A binder for this site has to satisfy two kinds of surface at once. Greasy aliphatic side chains on the target's helices reward close nonpolar contact, but they sit among polar side chains that lose their water when covered and need something in return. The target is the restriction endonuclease type IV Mrr domain-containing protein from Paenibacillus sp. FSL A5-0031, and the binder is a minibinder of 66 residues. Every structure and every change in binding described here was computed, not measured, so whether any design really binds is unknown.

Target sequence: MYDRAEKAALERIRLKKASGIEEIDVMNGLRFEELLQSLFVKLGYLVQRTPASGDQGLDLILKRDGIKIGVQAKRYQPDQNVGNSAVQEVISGRLYYDCDEGWVVTNCMFTDPAKALAKKADIKLIDRTQLIKLLAKDDIS

Starting binder sequence: EKVRELTEKNKKGKSVVAHVFRKDGKYLLIVFVYDANDEPLGLSFAEADTEKGVEKILEEVKALLN

Co-folded model of the target and the binder:
């Protein structure tokens, strides 16, 4: 008979396995962007890749219900944190591409300064924990 | 397109970052200001019509560190 703490731990293990996050931790950035494109298509977005020659701070443009969302994808080693520079890129890219919203999506966690900057600029952050949940909810089997 | 990126830090650890884009015949500038702990102090937007205007704004941005 498991207590509440053991049930929570088992659920975390199940979500990690269902999410495929350990495979994401070792893929290159281009593969990560392709995976996110597939994820967001399944979640009901129209998804457009930004041109490889344009380094304007966004990797994907999502559209749904008349809302345009600029996304920056950051795939780092899992022991690293995403800092201010990723959020700076999305803030600038959101302006450049005339997006209504800006998101940063990562397999990692964010630094406290990056969270503060995102809050100031109204940038949505999808960290490792949230990404695992999104990937596990998506029926990839 | 992004045409310039400025990063400067003073002796006290305060820093500024400026991103400069050319869009629709104008220059857009986004300026980030941080304290010594990299916590954001400010976020500002500017425009310029010419490269000379951009240089003027960037000098003002560097002056924030004084």
């Amino acid at each position: 008979m498991y207590d509440r703490a053991e049930k929570a731990a088992l659920e975390r293990i199940r979500l990690k396995k269902a999410s495929g996050i350990e495979e994401i931790d070792v893929m290159n950035g281009l593969r990560f962007e392709e995976l996110l494109q597939s994820l967001f298509v399944k979640l009901g977005y129209l998804v457009q890749r930004t041109p490889a020659s344009g380094d304007q701070g966004l990797d994907l443009i999502l559209k749904r219900d008349g809302i345009k969302i600029g996304v920056q994808a950051k795939r780092y080693q899992p022991d690293q944190n995403v800092g201010n520079s990723a959020v700076q890129e999305v803030i600038s890219g959101r302006l450049y591409y005339d997006c209504d919203e800006g998101w940063v999506v990562t397999n990692c966690m964010f630094t406290d300064p990056a969270k503060a900057l995102a809050k100031k600029a109204d940038i949505k952050l999808i960290d490792r924990t949230q990404l695992i949940k999104l990937l596990a909810k998506d029926d990839i089997s | 397109e992004k045409v310039r990126e400025l990063t400067e830090k003073n002796k006290k650890g305060k820093s500024v970052v400026a991103h400069v884009f050319r869009k629709d015949g104008k220059y857009l500038l986004i300026v980030f200001v941080y304290d010594a702990n990299d916590e954001p102090l400010g976020l500002s937007f500017a425009e310029a019509d010419t490269e000379k205007g951009v240089e003027k704004i960037l000098e003002e941005v560097k002056a924030l560190l004084n």

On the target, the nonpolar part of the site includes Ile91, Leu95 and Leu117, with Pro113, Ala116 and Ala121 nearby. The polar part includes Asn84, Gln88 and Ser92, and Tyr96 and Lys120 add an aromatic ring and a positive charge. The starting binder meets this surface mainly with its strands. Its Phe32 rests against target Gln88, Ile91 and Leu117, while its His19 hydrogen-bonds to target Ser92. The backbones of binder Glu1 and Lys2 hydrogen-bond to target Tyr96 and Gln56, and a loop containing binder Asp38, Glu39 and Pro40 covers the region from target Pro113 to Lys120. Each variant below is built on the working design, the best one so far.

## E1A + K2I + Y34M

This variant changes two residues at the start of the binder's first strand and one in its third. Predicted affinity is essentially unchanged, and the working design stays as it was. Ala1 keeps the backbone hydrogen bond to target Tyr96. Ile2 gives up the one to Gln56 and lies against target Asp55 instead. Tyr34 had touched target Asn84 and Leu117 and hydrogen-bonded to Gln88; Met34 makes only slight contact with Asn84 and Gln88, as expected of a side chain without a hydroxyl. Binder Ile30 gains contact with target Ile91, which may offset some of the loss.

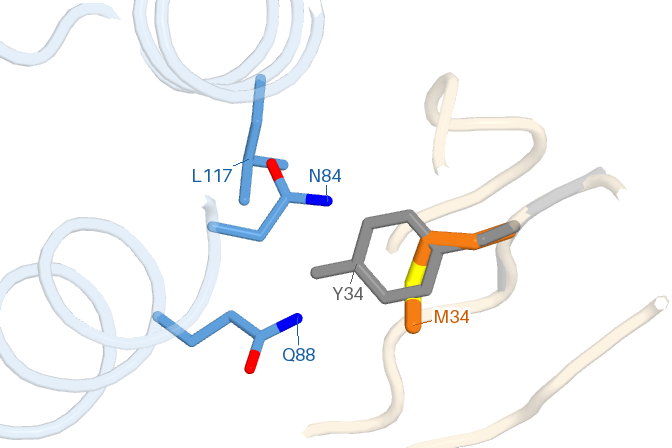
Close-up of Y34M, with the old side chain in gray, the new one in orange, and target residues Asn84, Gln88 and Leu117 in blue. In every panel, a dashed line is a polar contact in that particular model; a bond that most other predictions lack is treated as absent in the text.

## K11S + E39D

Here one edit falls in a loop away from the target and the other in the loop near target Pro113. The predicted effect is close to nil, so neither edit is carried forward. Residue 11 has no steady contact with the target before or after. Asp39 keeps the negative charge of Glu39 on a shorter side chain, and the contact with target Pro113 shrinks to a light touch. That contact is probably worth little by itself.

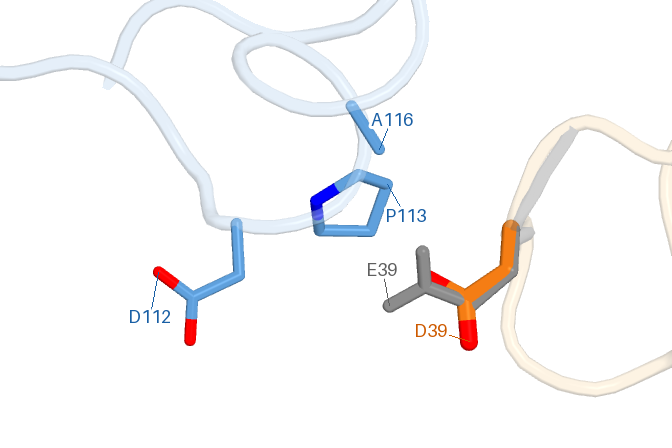
Close-up of E39D, with target residues Asp112, Pro113 and Ala116.

## L41A

This single edit trims a leucine in the binder's fourth strand, just after the Pro40 loop. It is expected to hurt, and the working design keeps Leu41. The leucine only grazes target Lys120, and the alanine has no steady contact at all. Neighboring Pro40 also loses its contact with Lys120. The smaller side chain may support the adjoining loop less well, though such modest contact changes do not prove it.

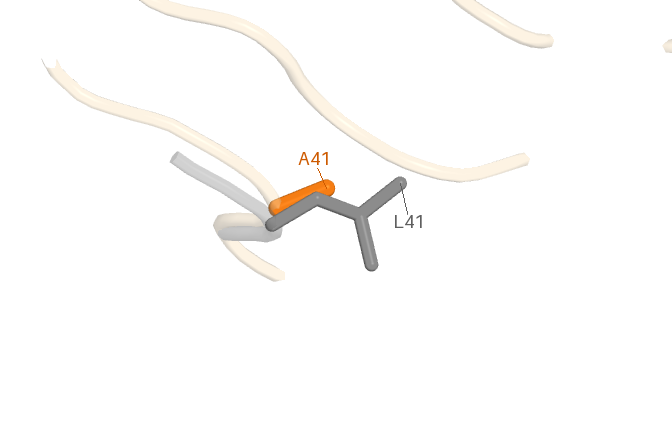
Close-up of L41A, where no target residue is close enough to be drawn.

## V17A + F32W

One edit shortens a second-strand valine that lightly touches target Gln88, and the other enlarges the third-strand phenylalanine at the center of the interface. The modelled interaction gets much weaker, and both edits are dropped. In the working design, Phe32 lies against target Gln88, Ile91 and Leu117. The model cannot place this variant on the target with confidence, so its new contacts cannot be read. Tryptophan may be too large for the space Phe32 fills, but the pair does not show which edit does the harm.

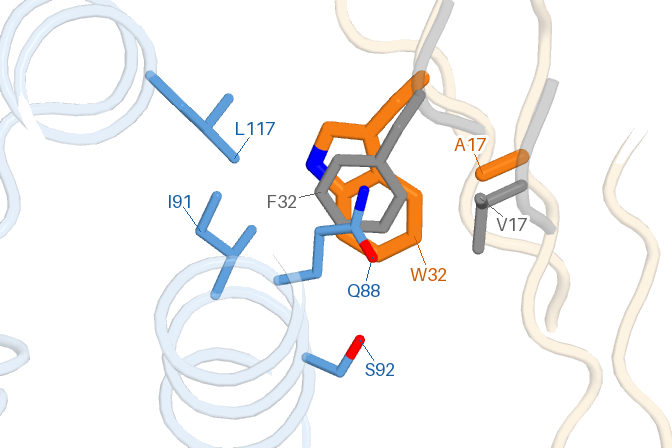
Close-up of F32W and V17A, with target residues Gln88, Ile91, Ser92 and Leu117.

## F32Y

This variant changes only residue 32, keeping the aromatic ring and adding a hydroxyl. It is predicted to destabilize the complex severely, and Phe32 stays. The phenylalanine's contacts with target Gln88, Ile91 and Leu117 are replaced by a placement too uncertain to interpret. Because the edit stands alone, the predicted loss belongs to it. The likely reason is that the added polar group is poorly suited to a spot lined by Ile91 and Leu117.

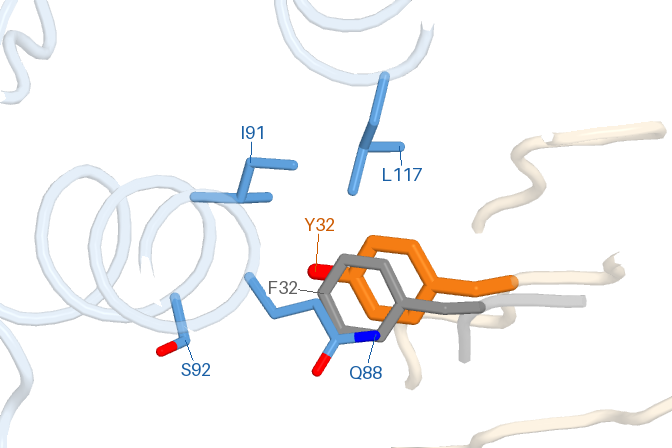
Close-up of F32Y, with target residues Gln88, Ile91, Ser92 and Leu117.

## E1M

This edit replaces the charged first residue with a nonpolar one of similar length. It is expected to help, and Met1 joins the working design. The backbone hydrogen bond to target Tyr96 is present before and after, and no new side-chain contact appears, so the contacts do not explain the gain. One plausible reading is that a nonpolar side chain suits the neighborhood of Tyr96 better than a charged one.

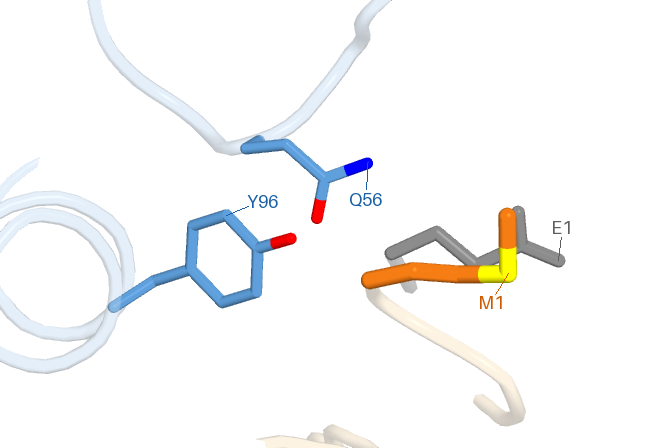
Close-up of E1M, with target residues Gln56 and Tyr96.

## I30V + P40G

One edit trims a third-strand isoleucine, and the other replaces the loop proline with glycine. Predicted affinity is far lower, and the working design is unchanged. Ile30 touches target Ser92 and Leu95, while Val30 keeps only Ser92. Pro40 covers target Ala116, Leu117 and Lys120, while Gly40, with no side chain, just brushes Lys120. Binder Leu43 also loses its contact with target Ala121. The loss of nonpolar surface at both sites fits the result, but the two edits cannot be separated here.

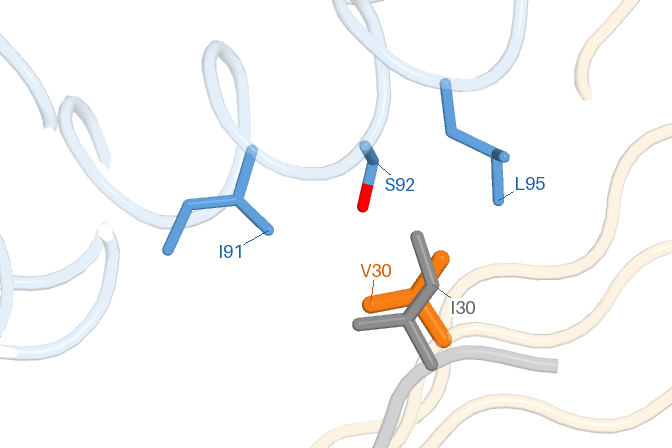
Close-up of I30V, with target residues Ile91, Ser92 and Leu95.

## F32W + L41F

Two nonpolar residues, one in the third strand and one in the fourth, become larger aromatics. The predicted effect is strongly negative, and neither edit is kept. Phe32 had lain against target Gln88, Ile91 and Leu117, and Leu41 had grazed Lys120. No trustworthy placement remains from which to read the new contacts. Excess size at position 32 is again a reasonable suspect, although the added bulk at position 41 could contribute.

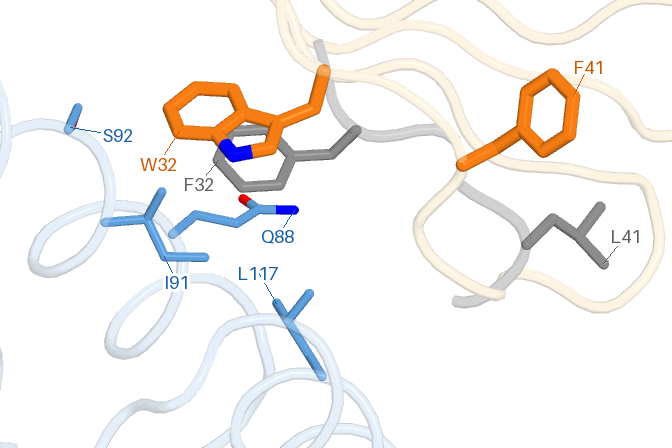
Close-up of F32W and L41F, with target residues Gln88, Ile91, Ser92 and Leu117.

## L29F

This edit enlarges a third-strand side chain that has no steady contact with the target. Predicted affinity barely moves, and Leu29 stays in the working design. Phe29 makes no steady contact either. A swap of one nonpolar side chain for another, away from the target, gives the interface little reason to change.

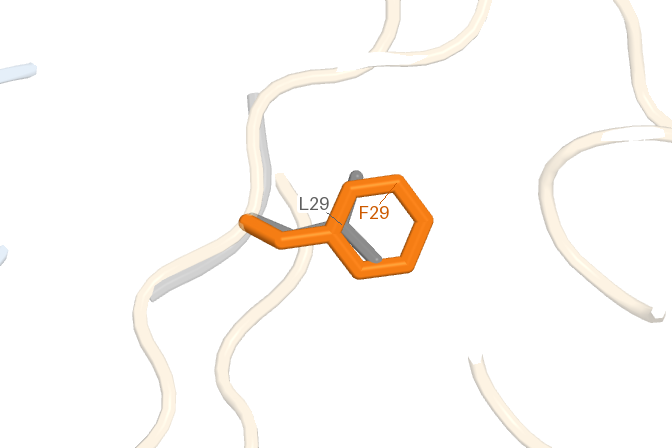
Close-up of L29F, where no target residue is close enough to be drawn.

## F32N + L43G

Here the third-strand phenylalanine becomes a smaller polar residue, and a fourth-strand leucine loses its side chain. The complex is predicted to be much less stable, and both edits are set aside. Phe32 had covered target Gln88, Ile91 and Leu117, and Leu43 had met Ala121. The variant has no dependable modelled position on the target. Both edits remove nonpolar surface, which could account for the drop, but their shares are unknown.

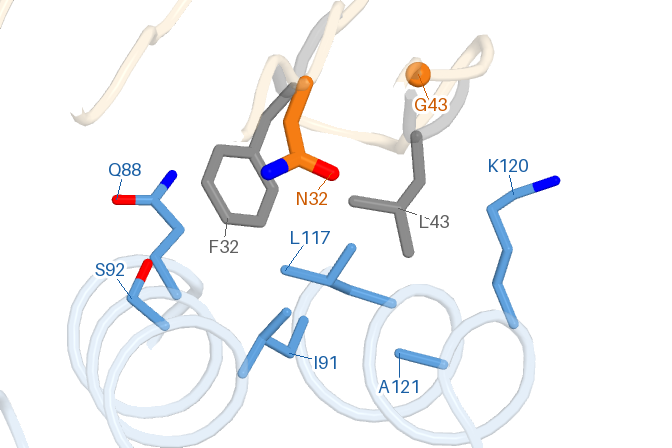
Close-up of F32N and L43G, the variant laid onto the earlier design's pose, with target residues Gln88, Ile91, Ser92, Leu117, Lys120 and Ala121.

## M1Q + P40D + L43Y

This variant makes the first residue polar, puts a negative charge in the loop at position 40, and enlarges the fourth-strand residue at position 43. The modelled interaction weakens greatly, and the working design carries on without these edits. Before them, Met1 made its backbone hydrogen bond to target Tyr96, Pro40 covered Ala116, Leu117 and Lys120, and Leu43 touched Ala121. Afterward the placement is too uncertain to interpret. A charge facing Ala116 and Leu117 is a likely problem, even with Lys120 nearby, but no single edit can be blamed.

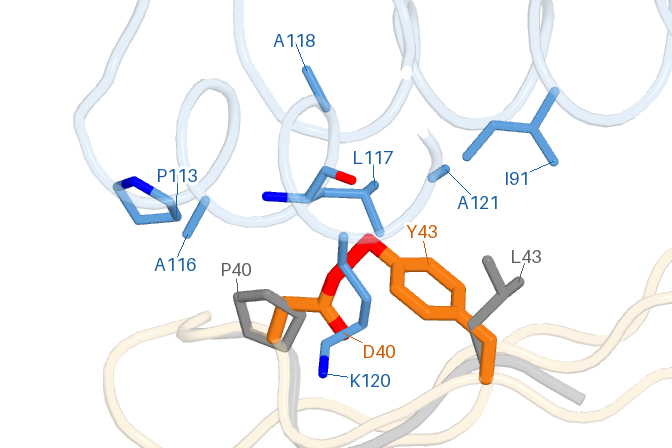
Close-up of L43Y and P40D, the variant laid onto the earlier design's pose, with target residues Ile91, Pro113, Ala116, Leu117, Ala118, Lys120 and Ala121.

## H19F + L28M + L43S

The edits fall in the second, third and fourth strands. Predicted affinity drops sharply, and none of them is carried forward. His19 had touched target Gln88 and hydrogen-bonded to Ser92, Leu28 had met Leu95, and Leu43 had met Ala121. The variant cannot be positioned reliably, so what replaces those contacts is unknown. Phe19 cannot make a side-chain hydrogen bond to Ser92, which may matter, but the other two edits are equally open to suspicion.

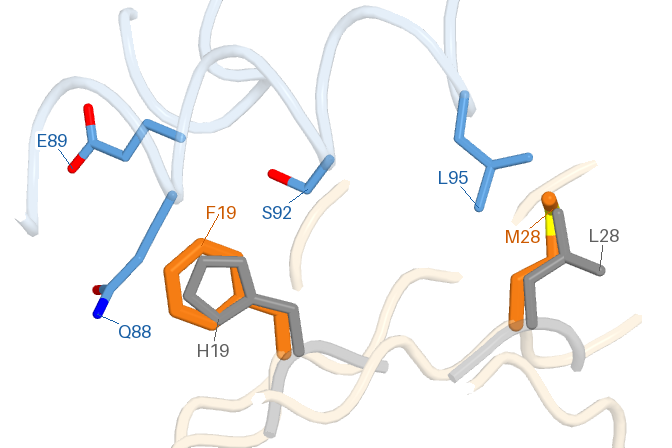
Close-up of H19F and L28M, with target residues Gln88, Glu89, Ser92 and Leu95.

## M1A + V17I

One edit shortens the first residue, and the other slightly enlarges a second-strand residue at the edge of the contact. Together they are expected to hurt, and Met1 and Val17 remain. Ala1 keeps the backbone hydrogen bond to target Tyr96, and Ile17 brushes Gln88 much as Val17 did. The listed contacts therefore do not explain the loss. The smaller nonpolar side chain at position 1 may play a part, but this pair cannot isolate it.

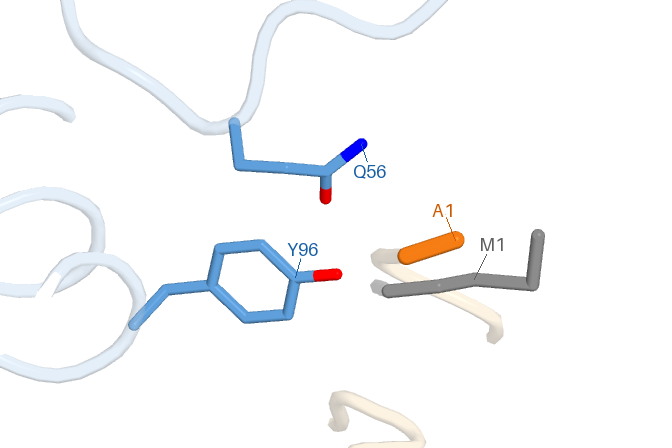
Close-up of M1A, with target residues Gln56 and Tyr96.

## K2R

This first-strand edit exchanges one positively charged side chain for another. Predicted affinity is about the same, and Lys2 stays. The backbone hydrogen bond to target Gln56 survives, and Arg2 adds a salt bridge with target Glu89. That new pairing brings no predicted benefit, perhaps because drawing two charged groups out of water costs about as much as their attraction returns.

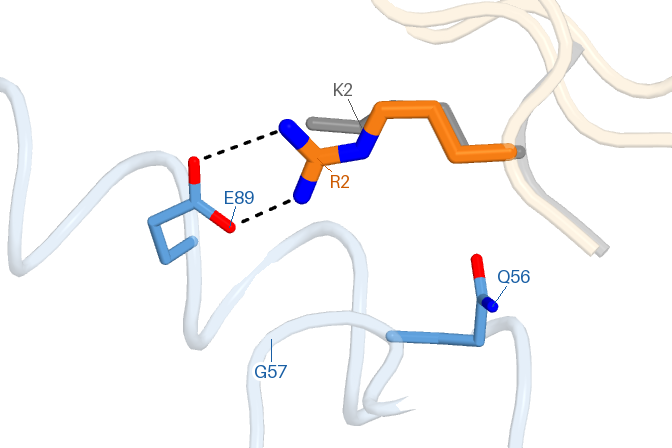
Close-up of K2R, with target residues Gln56, Gly57 and Glu89.

## D38F + E39K

Two neighboring acidic residues in the target-facing loop become an aromatic and a basic one. The predicted effect is negative and large, and the working design keeps both acids. Asp38 had made a backbone hydrogen bond to target Asn84 and touched Pro113. Phe38 touches both residues but loses that hydrogen bond. Lys39 has no steady contact, whereas Glu39 had met Pro113. Elsewhere, binder Tyr34 gains a hydrogen bond to Asn84 but loses contact with Leu117, and binder Lys23 loses its hydrogen bond to the backbone of Leu95. The lost polar contacts may outweigh the gain, with the two edits' shares unresolved.

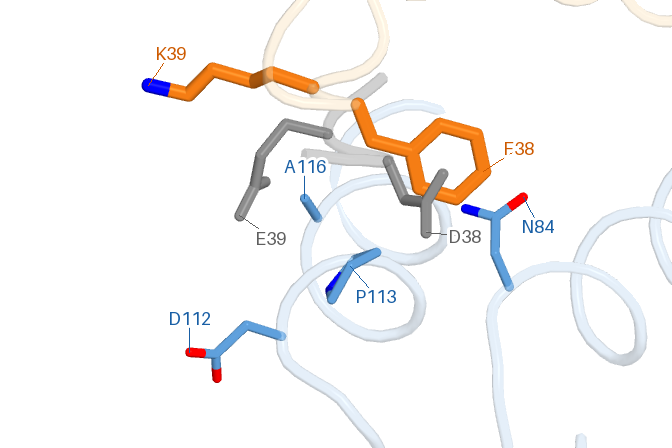
Close-up of D38F and E39K, with target residues Asn84, Asp112, Pro113 and Ala116.

## T7D + E39N + E47T

This variant adds a negative charge in the first strand and removes one at each of two loop positions. It is predicted to stabilize the complex, and all three edits enter the working design. The contacts give no explanation. Residues 7 and 47 have no steady contact with the target before or after, Asn39 touches Pro113 more lightly than Glu39 did, and binder Leu28 loses its contact with Leu95. The redistributed charge might matter, but the gain belongs to the set and not to any one member.

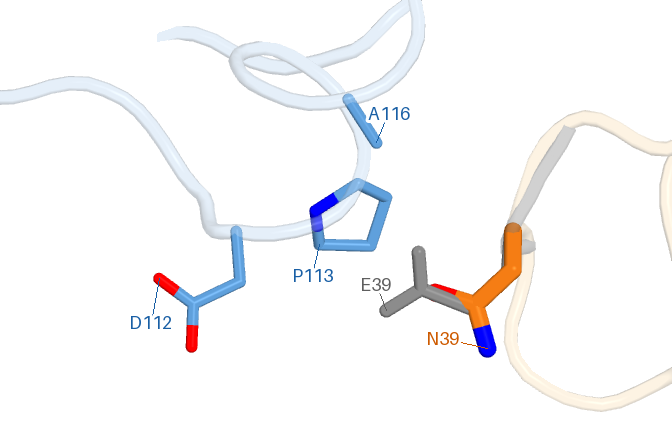
Close-up of E39N, with target residues Asp112, Pro113 and Ala116.

## I30A

This single edit cuts a third-strand isoleucine back to alanine. Predicted affinity stays level, and the working design keeps Ile30 for now. Ile30 touches target Ser92, whereas Ala30 makes only slight contact with Ser92 and Leu95. Around it, binder Leu28 regains Leu95, Tyr34 rests against Gln88, and Phe45 reaches Ile91, while Lys23 loses its hydrogen bond to the backbone of Leu95. The smaller side chain may cost little because its neighbors make up the contact.

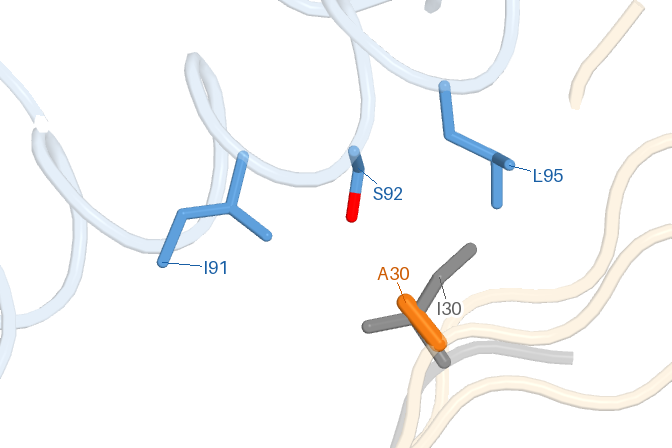
Close-up of I30A, with target residues Ile91, Ser92 and Leu95.

## I30A + A46P

The same alanine edit now comes with a proline in the loop after the fourth strand. The modelled interaction gets stronger, and both edits join the working design. Ala30 again has only light contact with target Ser92 and Leu95. Leu28 regains Leu95, Phe45 moves from Leu95 to Ile91, and Lys23 loses its hydrogen bond to the backbone of Leu95. Since I30A alone leaves the prediction level, the comparison points to A46P as the source of the gain, at least with Ala30 present. Residue 46 has no steady contact with the target, so the benefit may come from proline stiffening the loop.

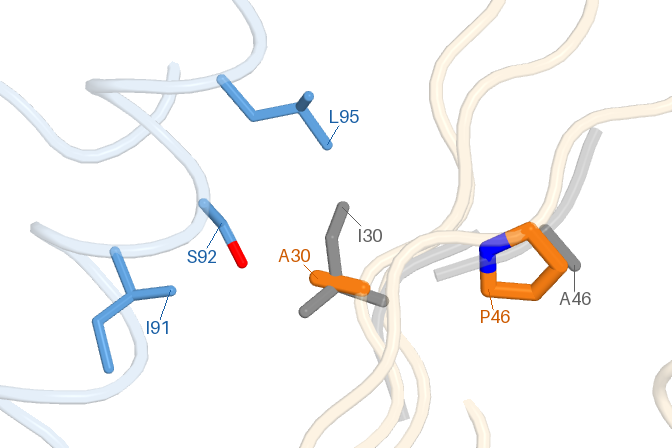
Close-up of I30A and A46P, with target residues Ile91, Ser92 and Leu95.

## H19N + F32A

These edits shorten two side chains in the central strands. Predicted affinity falls steeply, and the working design keeps His19 and Phe32. Asn19 retains the hydrogen bond to target Ser92 but loses the broader contact with Gln88 and Ser92. Ala32 has no steady contact where Phe32 had met Gln88, Ile91 and Leu117. Binder Leu43 gains contact with Lys120. The lost aromatic surface at position 32 is a likely cause, though the histidine edit may add to it.

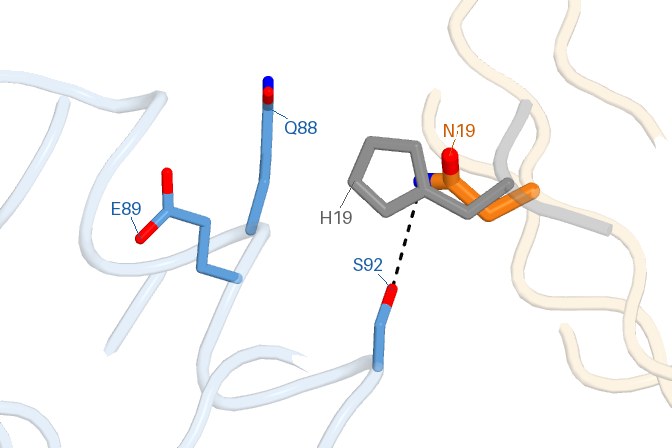
Close-up of H19N, with target residues Gln88, Glu89 and Ser92.

## The overall best design

The overall best is the working design that carries E1M, T7D, I30A, E39N, A46P and E47T. Its predicted affinity is far higher than that of the starting binder, and its modelled interface is confident.

Final binder sequence: MKVRELDEKNKKGKSVVAHVFRKDGKYLLAVFVYDANDNPLGLSFPTADTEKGVEKILEEVKALLN

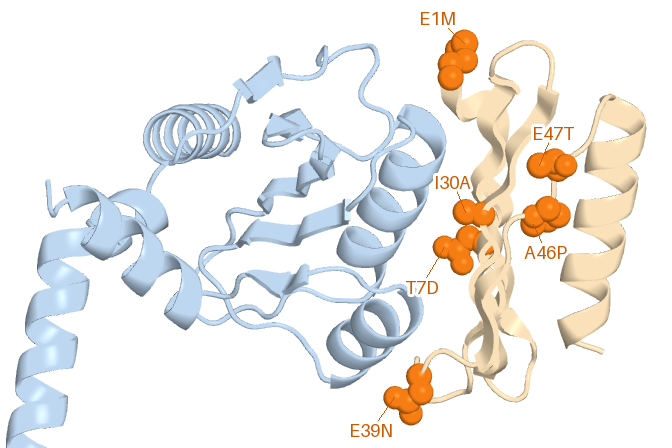
The whole final complex, with the target in pale blue, the binder in pale orange, and the side chains that differ from the start shown as orange spheres.

## What this target wants from a binder

The predictions most clearly favor phenylalanine at position 32, against target Gln88, Ile91 and Leu117. Tyrosine alone brings a large predicted loss, and every variant with tryptophan, asparagine or alanine there also fares far worse, though always alongside another edit. The position appears to need a nonpolar aromatic of phenylalanine's size, without added polarity or bulk.

Around that center, the predictions favor methionine over glutamate at position 1, near Tyr96, and leucine over alanine at position 41. Position 30 is more forgiving, since alanine alone leaves the prediction level. Position 2 tolerates arginine, so an extra salt bridge to Glu89 is no assured gain. Proline at position 46 looks helpful when Ala30 is present, a reminder that residues without target contact can still matter.

Other lessons are less certain because edits came together. At position 40, proline covers Ala116, Leu117 and Lys120, and both variants that replace it are predicted to be much weaker. His19, which faces Gln88 and Ser92, and Leu43, beside Ala121, show the same pattern. Keeping all three is the cautious choice. At position 39, asparagine belongs to a favorable set and lysine to a very unfavorable one, so a positive charge there is a risk. Asp38 is best kept for its backbone hydrogen bond to Asn84. Binder Phe21, Lys23 and Phe45 also contact the target, but no variant tests them.

Overall, the predictions favor a snug nonpolar center, polar partners for Asn84, Gln88 and Ser92 around it, and backbone hydrogen bonds to Gln56 and Tyr96 at the edge. They advise against polar or oversized side chains at the center, and against trading away the loop's contacts near Pro113 and Leu117.